Reshaping a nanobody against Sphingobacterium 5-oxoprolinase

A lone tryptophan, set in a loop between helices, marked the site that this nanobody addressed on 5-oxoprolinase from Sphingobacterium. Every structure and binding outcome described here was computed, and none was measured.

Target sequence: MSTTRSFYQHLLEKFSAYSTEELIHLNNETVKSQGWGSSRATFRTAIIAAFSKKGIDLSHIVTKNDGFTSILSVPVKLVENTLVPINGDPSIGRD

Starting nanobody: DVQLQASGGGSVQAGGSLRLSCVASQNIDRFVLMGWYRQVPGSQRERVALIFETLIFYAGSVEGRFTISRDNAKNSIYLQMNNLKPEDSAVYYCRALSKGSYWGQGTQVTVSS

Here is the predicted structure of the unmutated complex.
């Protein structure tokens, strides 16, 4: 069900004023724990769209399977113009 | 240059309540995230409650007992702590996040059985 003005659109407008660095901090805080409640999915979708609107390369965290777009829920860093997973997720024990 | 001043700590019996306040020197709408962390000696600071717009995080150990809120007009966030337990005893720190982190000085909460 769509609305005339959605909470999602509100988030997009708010995130347009954030720097890439601030969006990265928000992403990294929200992916690290499970205590954020059910609205986290809407926030993450808006964060990813905001990165895309800034022209950031998301190919390392976004995949498409059978017409579905999947977004990795991982901490990221910016390398040149590309968001890359921080090496320390499931592989942290190797360092 | 952002300053955060936390207050409201103290000593209370188990089952009691306290309300922490954190006042920022600047408009809190500028921050990406604000919240409360706590630390006992010998441990790392742990997340207690974080707030961003309507997105709220609670640590499992405090959910249902603690409530975080914000008041933009007063440049403040609050932590209402009900049904306090001895394991809630810690130094509580206010944090604000933007391009970097800003931390308050901390306020001691001591809950006796």
């Amino acid at each position: 069900m769509s609305t005339t003005r959605s909470f999602y659109q509100h988030l997009l407008e708010k995130f347009s004023a954030y720097s890439t660095e601030e969006l990265i901090h928000l992403n990294n805080e929200t992916v690290k724990s499970q205590g954020w409640g059910s609205s986290r999915a809407t926030f993450r979708t808006a964060i990813i769209a905001a990165f895309s609107k800034k022209g950031i390369d998301l190919s390392h965290i976004v995949t498409k399977n059978d017409g579905f777009t999947s977004i990795l829920s991982v901490p990221v860093k910016l390398v040149e113009n590309t968001l890359v997973p921080i090496n320390g997720d499931p592989s942290i024990g190797r360092d | 240059d952002v300053q955060l001043q936390a207050s409201g700590g103290g000593s209370v019996q188990a089952g009691g309540s306290l309300r922490l306040s954190c006042v920022a020197s600047q408009n809190i709408d500028r921050f990406v995230l604000m919240g409360w962390y706590r630390q006992v000696p010998g441990s790392q600071r742990e997340r207690v409650a974080l707030i961003f717009e309507t997105l709220i995080f609670y640590a499992g150990s405090v959910e249902g007992r603690f409530t975080i809120s914000r008041d933009n007009a007063k440049n403040s966030i609050y932590l209402q702590m009900n049904n306090l337990k001895p394991e809630d005893s810690a130094v509580y720190y206010c944090r604000a996040l933007s391009k970097g982190s800003y931390w308050g000085q901390g306020t001691q909460v001591t809950v006796s059985s």

Residues are numbered sequentially along each chain, not by an antibody scheme. In the starting model, the binder's CDR2 covered that tryptophan, target W36, and an aromatic patch formed by target F15, Y18 and F43. CDR1 and CDR3 met the helix bearing target E22, H25, L26 and E29. Each design was built on the best so far, called the template. Throughout, edited residues are the binder's, and the residues they touch are the target's.

The first design combined D29S, L55I and K99E. Binder D29 had grazed K14, L55 had rested on W36, R40 and F43, and K99 on E22. The variant was predicted to bind about as tightly as the template, which was retained. In a shifted pose, S29 had no steady partner, I55 met F7 and F43, and E99 hydrogen-bonded to S19 near the like-charged E22. Gains and losses may have cancelled.

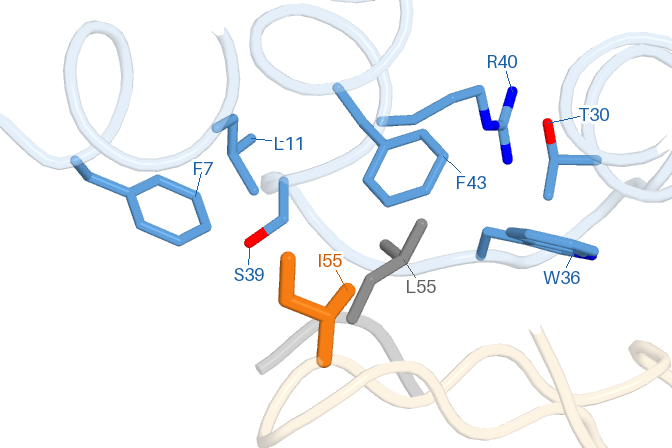
L55I is shown near target F7, W36 and F43, with the old side chain gray, the new one orange and target residues blue. Each close-up shows one of several predicted models, with close polar atoms joined by dashes; the description keeps to bonds found in a majority of the models.

Next came L50V, R95H and K99E. Binder L50 had touched W36, R95 had formed a salt bridge with E29, and K99 had met E22. Affinity was estimated to be far below the template's. No reliable pose emerged, though removing positive charge opposite an acidic helix may have contributed.

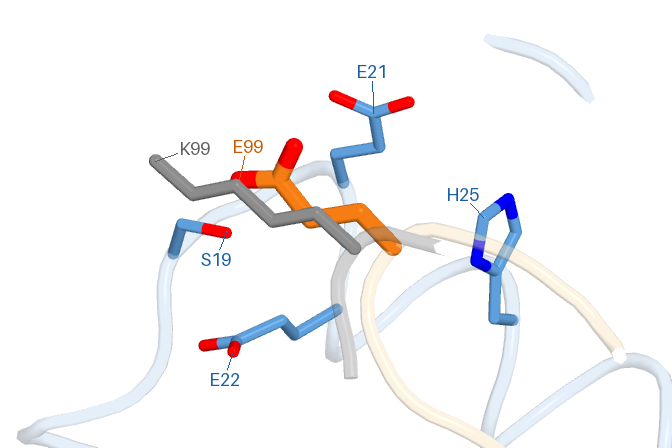
K99E is shown with target S19, E21, E22 and H25.

I56Q changed a CDR2 residue that only brushed G35 and W36. Its predicted effect on binding was favorable, and this design became the template. Q56 merely grazed G35, so its own contacts did not explain the gain. Elsewhere, binder L33 reached L26 and T30, and binder Y37 hydrogen-bonded to E29, suggesting that the interface had resettled.

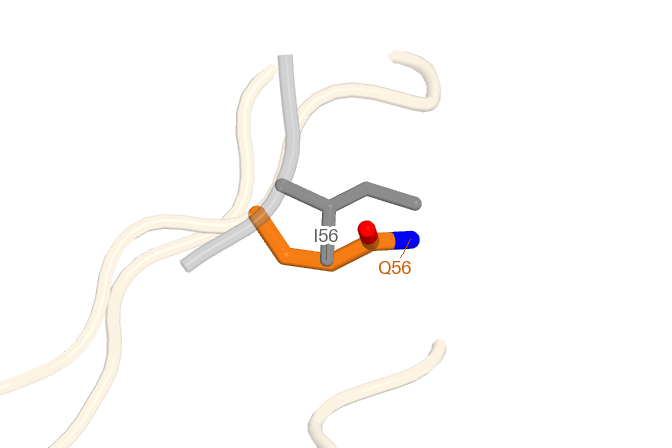
I56Q is shown with no target residue close enough to draw.

F57I was paired with S101M. Binder F57 had lain against T30, S33, W36 and F43, while S101 skimmed D95. Relative to the template, the pair was predicted to strongly disfavor complex formation. Without a dependable pose, neither edit could be singled out.

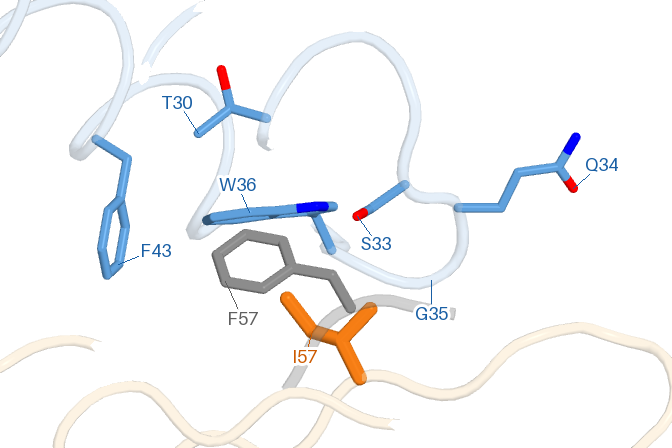
F57I is shown beside target T30, S33, W36 and F43.

V32Q, E53Y and L97S spanned all three CDRs. Binder V32 had touched Y18, E22 and L26, E53 had bonded to H10 and K14, and L97 had leaned on H25. The variant was expected to bind far less tightly. It could not be placed reliably, perhaps because two nonpolar side chains and a salt bridge went at once.

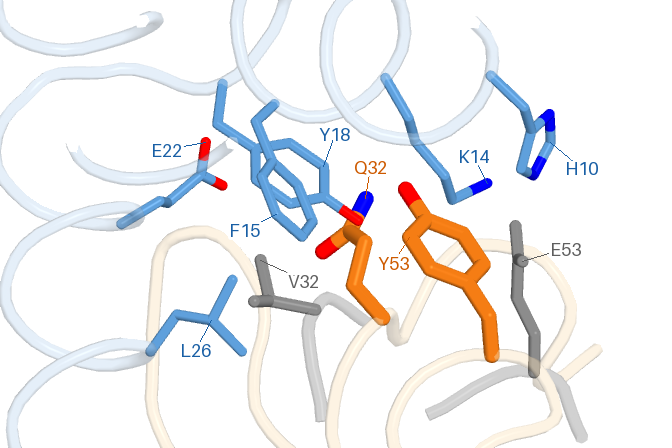
E53Y and V32Q are laid onto the template's pose near target H10, K14, Y18 and L26.

L33V shortened a CDR1 residue seated on L26, E29 and T30. Estimated affinity fell far below the template's. V33 scarcely reached L26, suggesting that leucine's extra length was needed to span the gap to the helix.

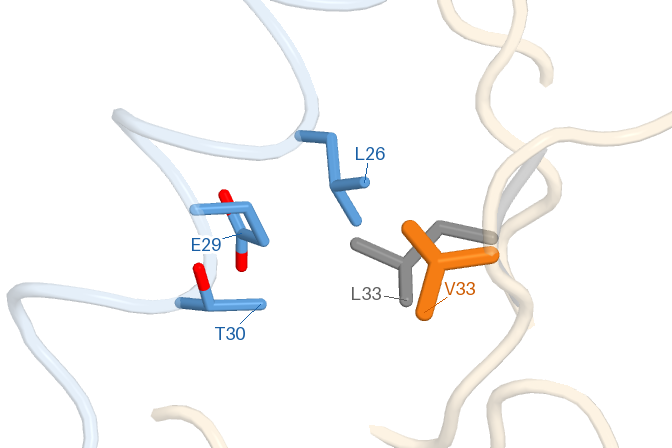
L33V is shown opposite target L26, E29 and T30.

R95I and K99H replaced the CDR3 residues that paired with E29 and rested on E22, respectively. The computed effect on binding was strongly unfavorable. I95 had no lasting contact, and H99 only skimmed S19, E21, E22 and H25. CDR3 probably lost purchase on the helix, but the edits' shares could not be separated.

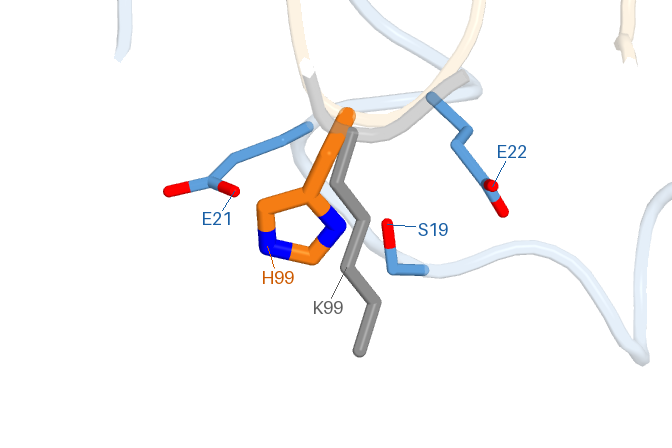
K99H is shown near target S19, E21 and E22.

F57M, S98L and S101R followed. Binder F57 had covered T30, S33, W36 and F43, the S98 backbone had hydrogen-bonded to H25, and S101 had grazed D95. In the model, these edits disfavored complex formation. M57 lost F43, R101 met H25 and D95, and L98 settled on Y18, E22 and L26. Binder V32 and L33 both lost L26, so the new leucine may have crowded out CDR1.

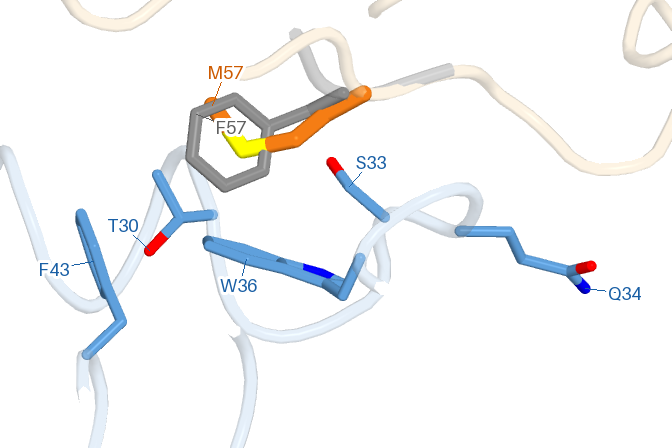
F57M is shown with target T30, S33, W36 and F43.

E53D trimmed the CDR2 glutamate that hydrogen-bonded to H10 and formed a salt bridge with K14. Taken alone, this edit was predicted to weaken binding greatly. D53 kept the hydrogen bond but lost the salt bridge. The charge was unchanged, so reach was the likely issue.

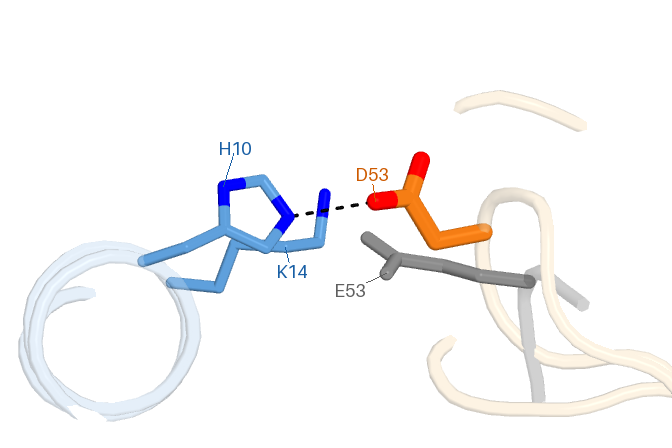
E53D is shown facing target H10 and K14.

F52Y came with L97F. Binder F52 had nestled among L11, K14, F15, Y18 and F43, and L97 had touched H25. Affinity was estimated to be higher, and both edits entered the template. Y52 stayed in the aromatic patch and added a hydrogen bond to Y18, while F97 covered H25 and E29. The new hydroxyl, the broader side chain at 97, or both may have helped.

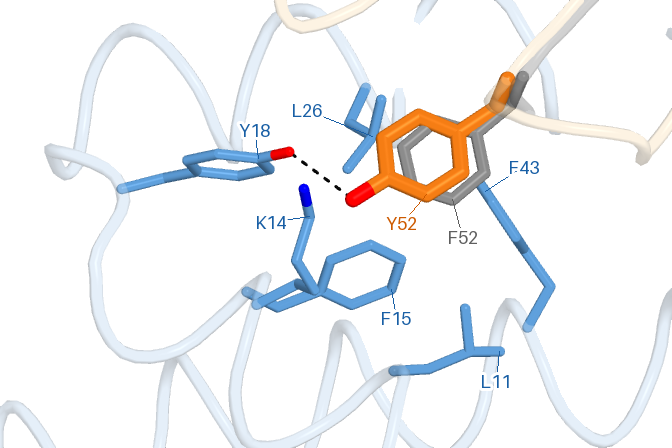
F52Y is shown among target L11, F15, Y18, L26 and F43.

L55I, F57L and R95N were made together. Binder L55 had touched F7 and F43, F57 had met T30, S33 and F43, and R95 had bonded to E29 and the S91 backbone. The predicted effect on binding was favorable, and all three were carried forward. I55 added W36 and S39, L57 exchanged F43 for W36, and N95 had no steady partner. Binder E63 also gained a hydrogen bond to the G35 backbone. A closer fit around the tryptophan loop may have outweighed the lost salt bridge.

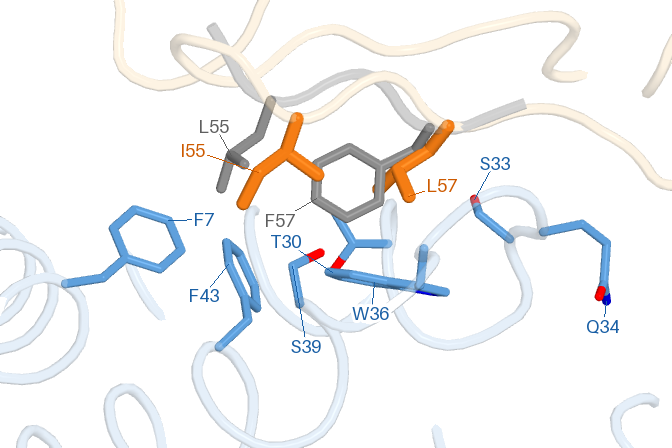
F57L and L55I are shown with target F7, T30, W36 and F43.

L57N put an amide where leucine had touched T30, S33 and W36. Relative to the template, it was predicted to disfavor complex formation. N57 hydrogen-bonded to S33 and met G35 and W36, but left T30. The new bond probably did not repay the cost of taking a polar group out of water.

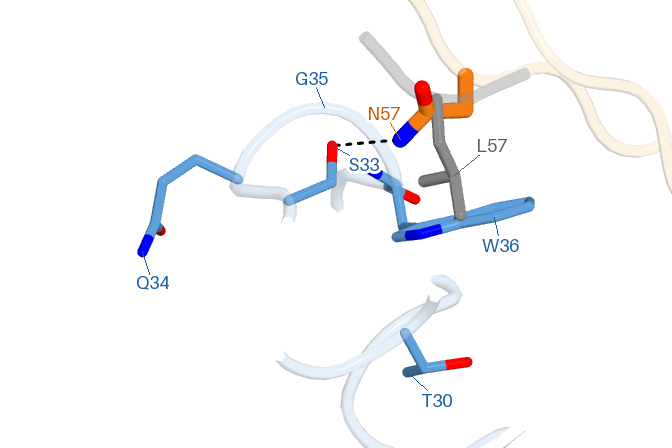
L57N is shown beside target T30, S33, G35 and W36.

L50Y, L57F and Y58R all lay in CDR2. Binder L50 had touched E29 and T30, L57 had met T30, S33 and W36, and Y58 had shared a backbone hydrogen bond with Q34. The variant was expected to bind less tightly. Y50 kept only E29, F57 traded W36 for F43, and R58 preserved the backbone bond. The larger rings may have fitted less well.

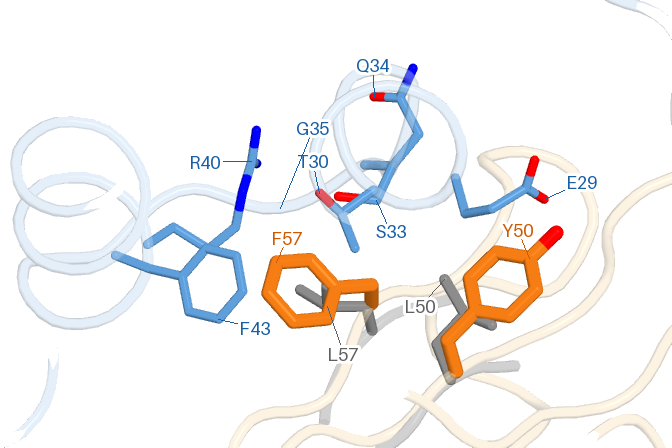
L57F and L50Y are shown near target E29, T30, S33 and F43.

L50V and F97M altered the leucine on E29 and T30 and the ring on E22 and H25. Estimated affinity was far lower than the template's. No trustworthy pose was available to show why.

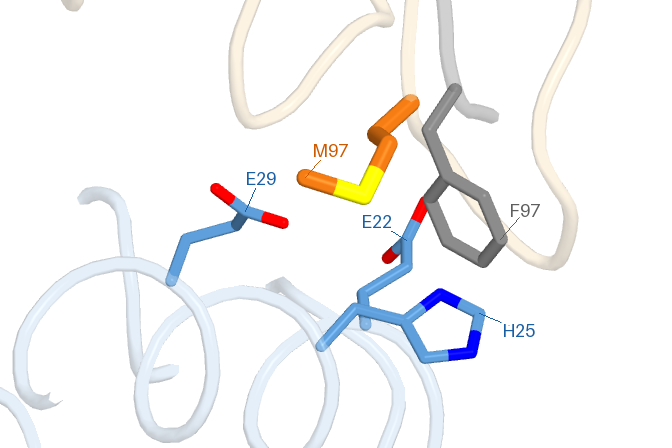
F97M is shown with target E22, H25 and E29.

Y52K replaced the tyrosine that lay among F15, Y18, L26 and F43. The computed effect on binding was strongly unfavorable. The pose moved, and K52 touched only Y18. A flexible, charged chain was probably a poor substitute for a ring in this nonpolar patch.

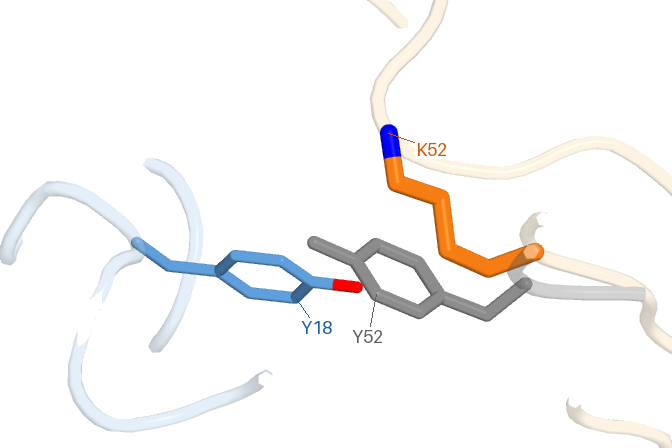
Y52K is shown beside target Y18, with the old binder laid onto the new pose.

L33M, L50G and I55Q changed three aliphatic residues. Binder L33 and L50 had shared E29 and T30, while I55 had touched F7, W36, S39 and F43. Complex formation was predicted to be strongly disfavored. The pose was uncertain, leaving lost nonpolar packing as only a plausible cause.

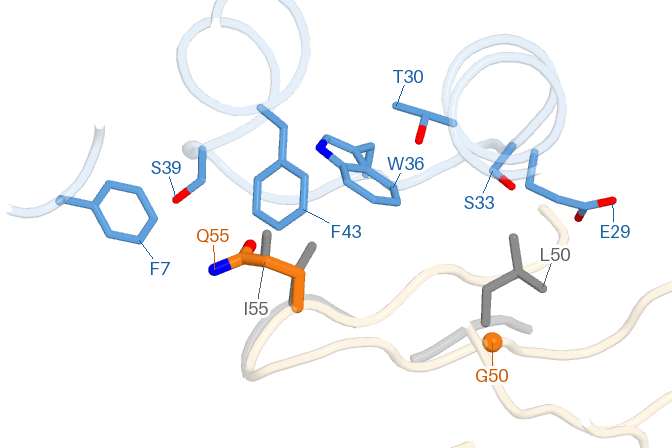
I55Q and L50G are shown with target F7, E29, T30, W36 and F43.

Y52F and F97L restored two starting residues, where Y52 had hydrogen-bonded to Y18 and F97 had covered E22 and H25. The variant was expected to bind far less tightly, and it had no reliable pose. This agreed with the earlier gain from the opposite pair of edits, again without separating them.

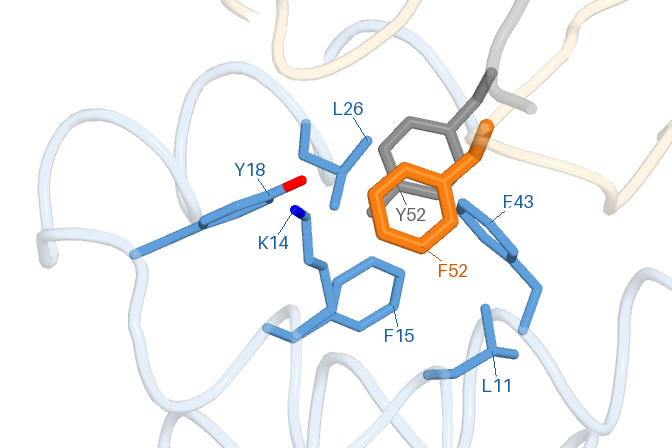
Y52F is shown among target F15, Y18, L26 and F43.

Y52S and F97A put small side chains at those same contacts, in the aromatic patch and against E22 and H25. Affinity was estimated to be far lower. No convincing pose formed, presumably because too much contact surface went with the two rings.

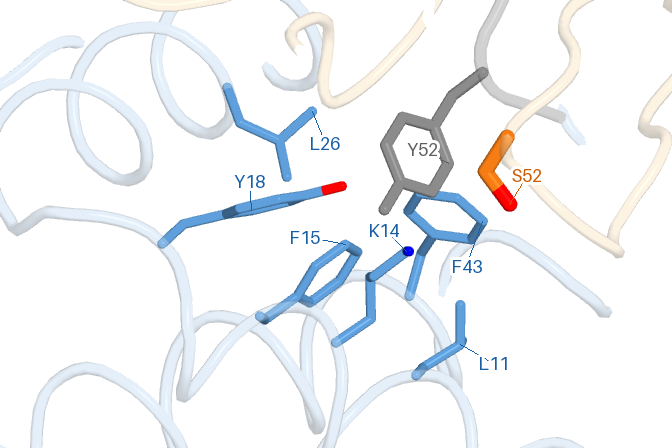
Y52S is shown near target F15, Y18, L26 and F43.

Y52H, L57V and Y58R edited the ring in the aromatic patch, the leucine on T30, S33 and W36, and the backbone partner of Q34. The predicted effect on binding was unfavorable. V57 and R58 kept their predecessors' partners, and H52 still hydrogen-bonded to Y18 but no longer lay against it or L26. Smaller side chains may have filled the site less fully.

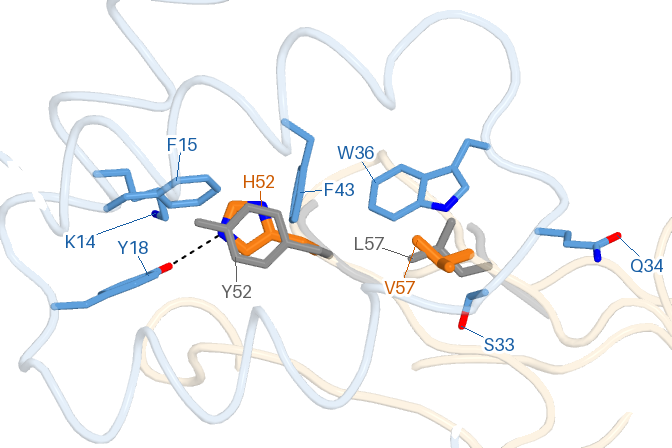
Y52H and L57V are shown with target F15, Y18, S33, W36 and F43.

The best design overall carried F52Y, L55I, I56Q, F57L, R95N and L97F. Its interface was modelled with confidence, and it was predicted to bind far better than the starting nanobody.

Final nanobody: DVQLQASGGGSVQAGGSLRLSCVASQNIDRFVLMGWYRQVPGSQRERVALIYETIQLYAGSVEGRFTISRDNAKNSIYLQMNNLKPEDSAVYYCNAFSKGSYWGQGTQVTVSS

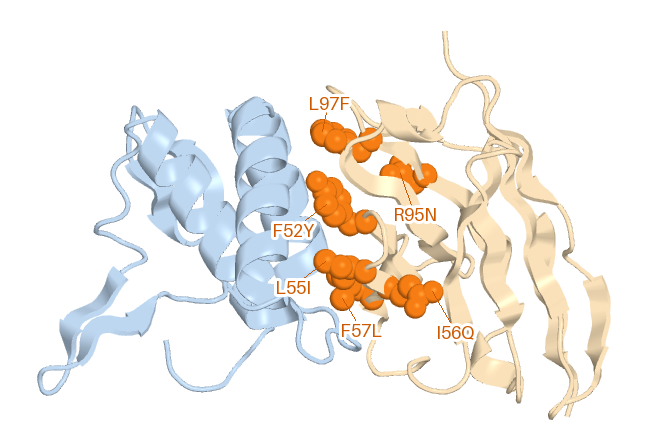
The final complex is shown with the target pale blue, the binder pale orange and side chains that differ from the start as orange spheres.

The predictions favored an interface carried by CDR2. They preferred tyrosine at binder position 52, filling the aromatic patch and bonding to target Y18, together with phenylalanine at 97 against target H25. They also favored a glutamate at 53 long enough to pair with target K14, and isoleucine at 55 with leucine at 57 around target W36. Binder V32, L33 and L50 supplied nonpolar contact along the helix, while framework Y37 and R47 engaged target E29. Glutamine was preferred to isoleucine at 56 despite little contact, and the salt bridge from 95 was dispensable in at least one combination.

The predictions argued against shortening binder residues 33 or 53, placing lysine at 52, or placing asparagine at 57. Every design that replaced binder L50 also fared worse, although that position was never edited alone.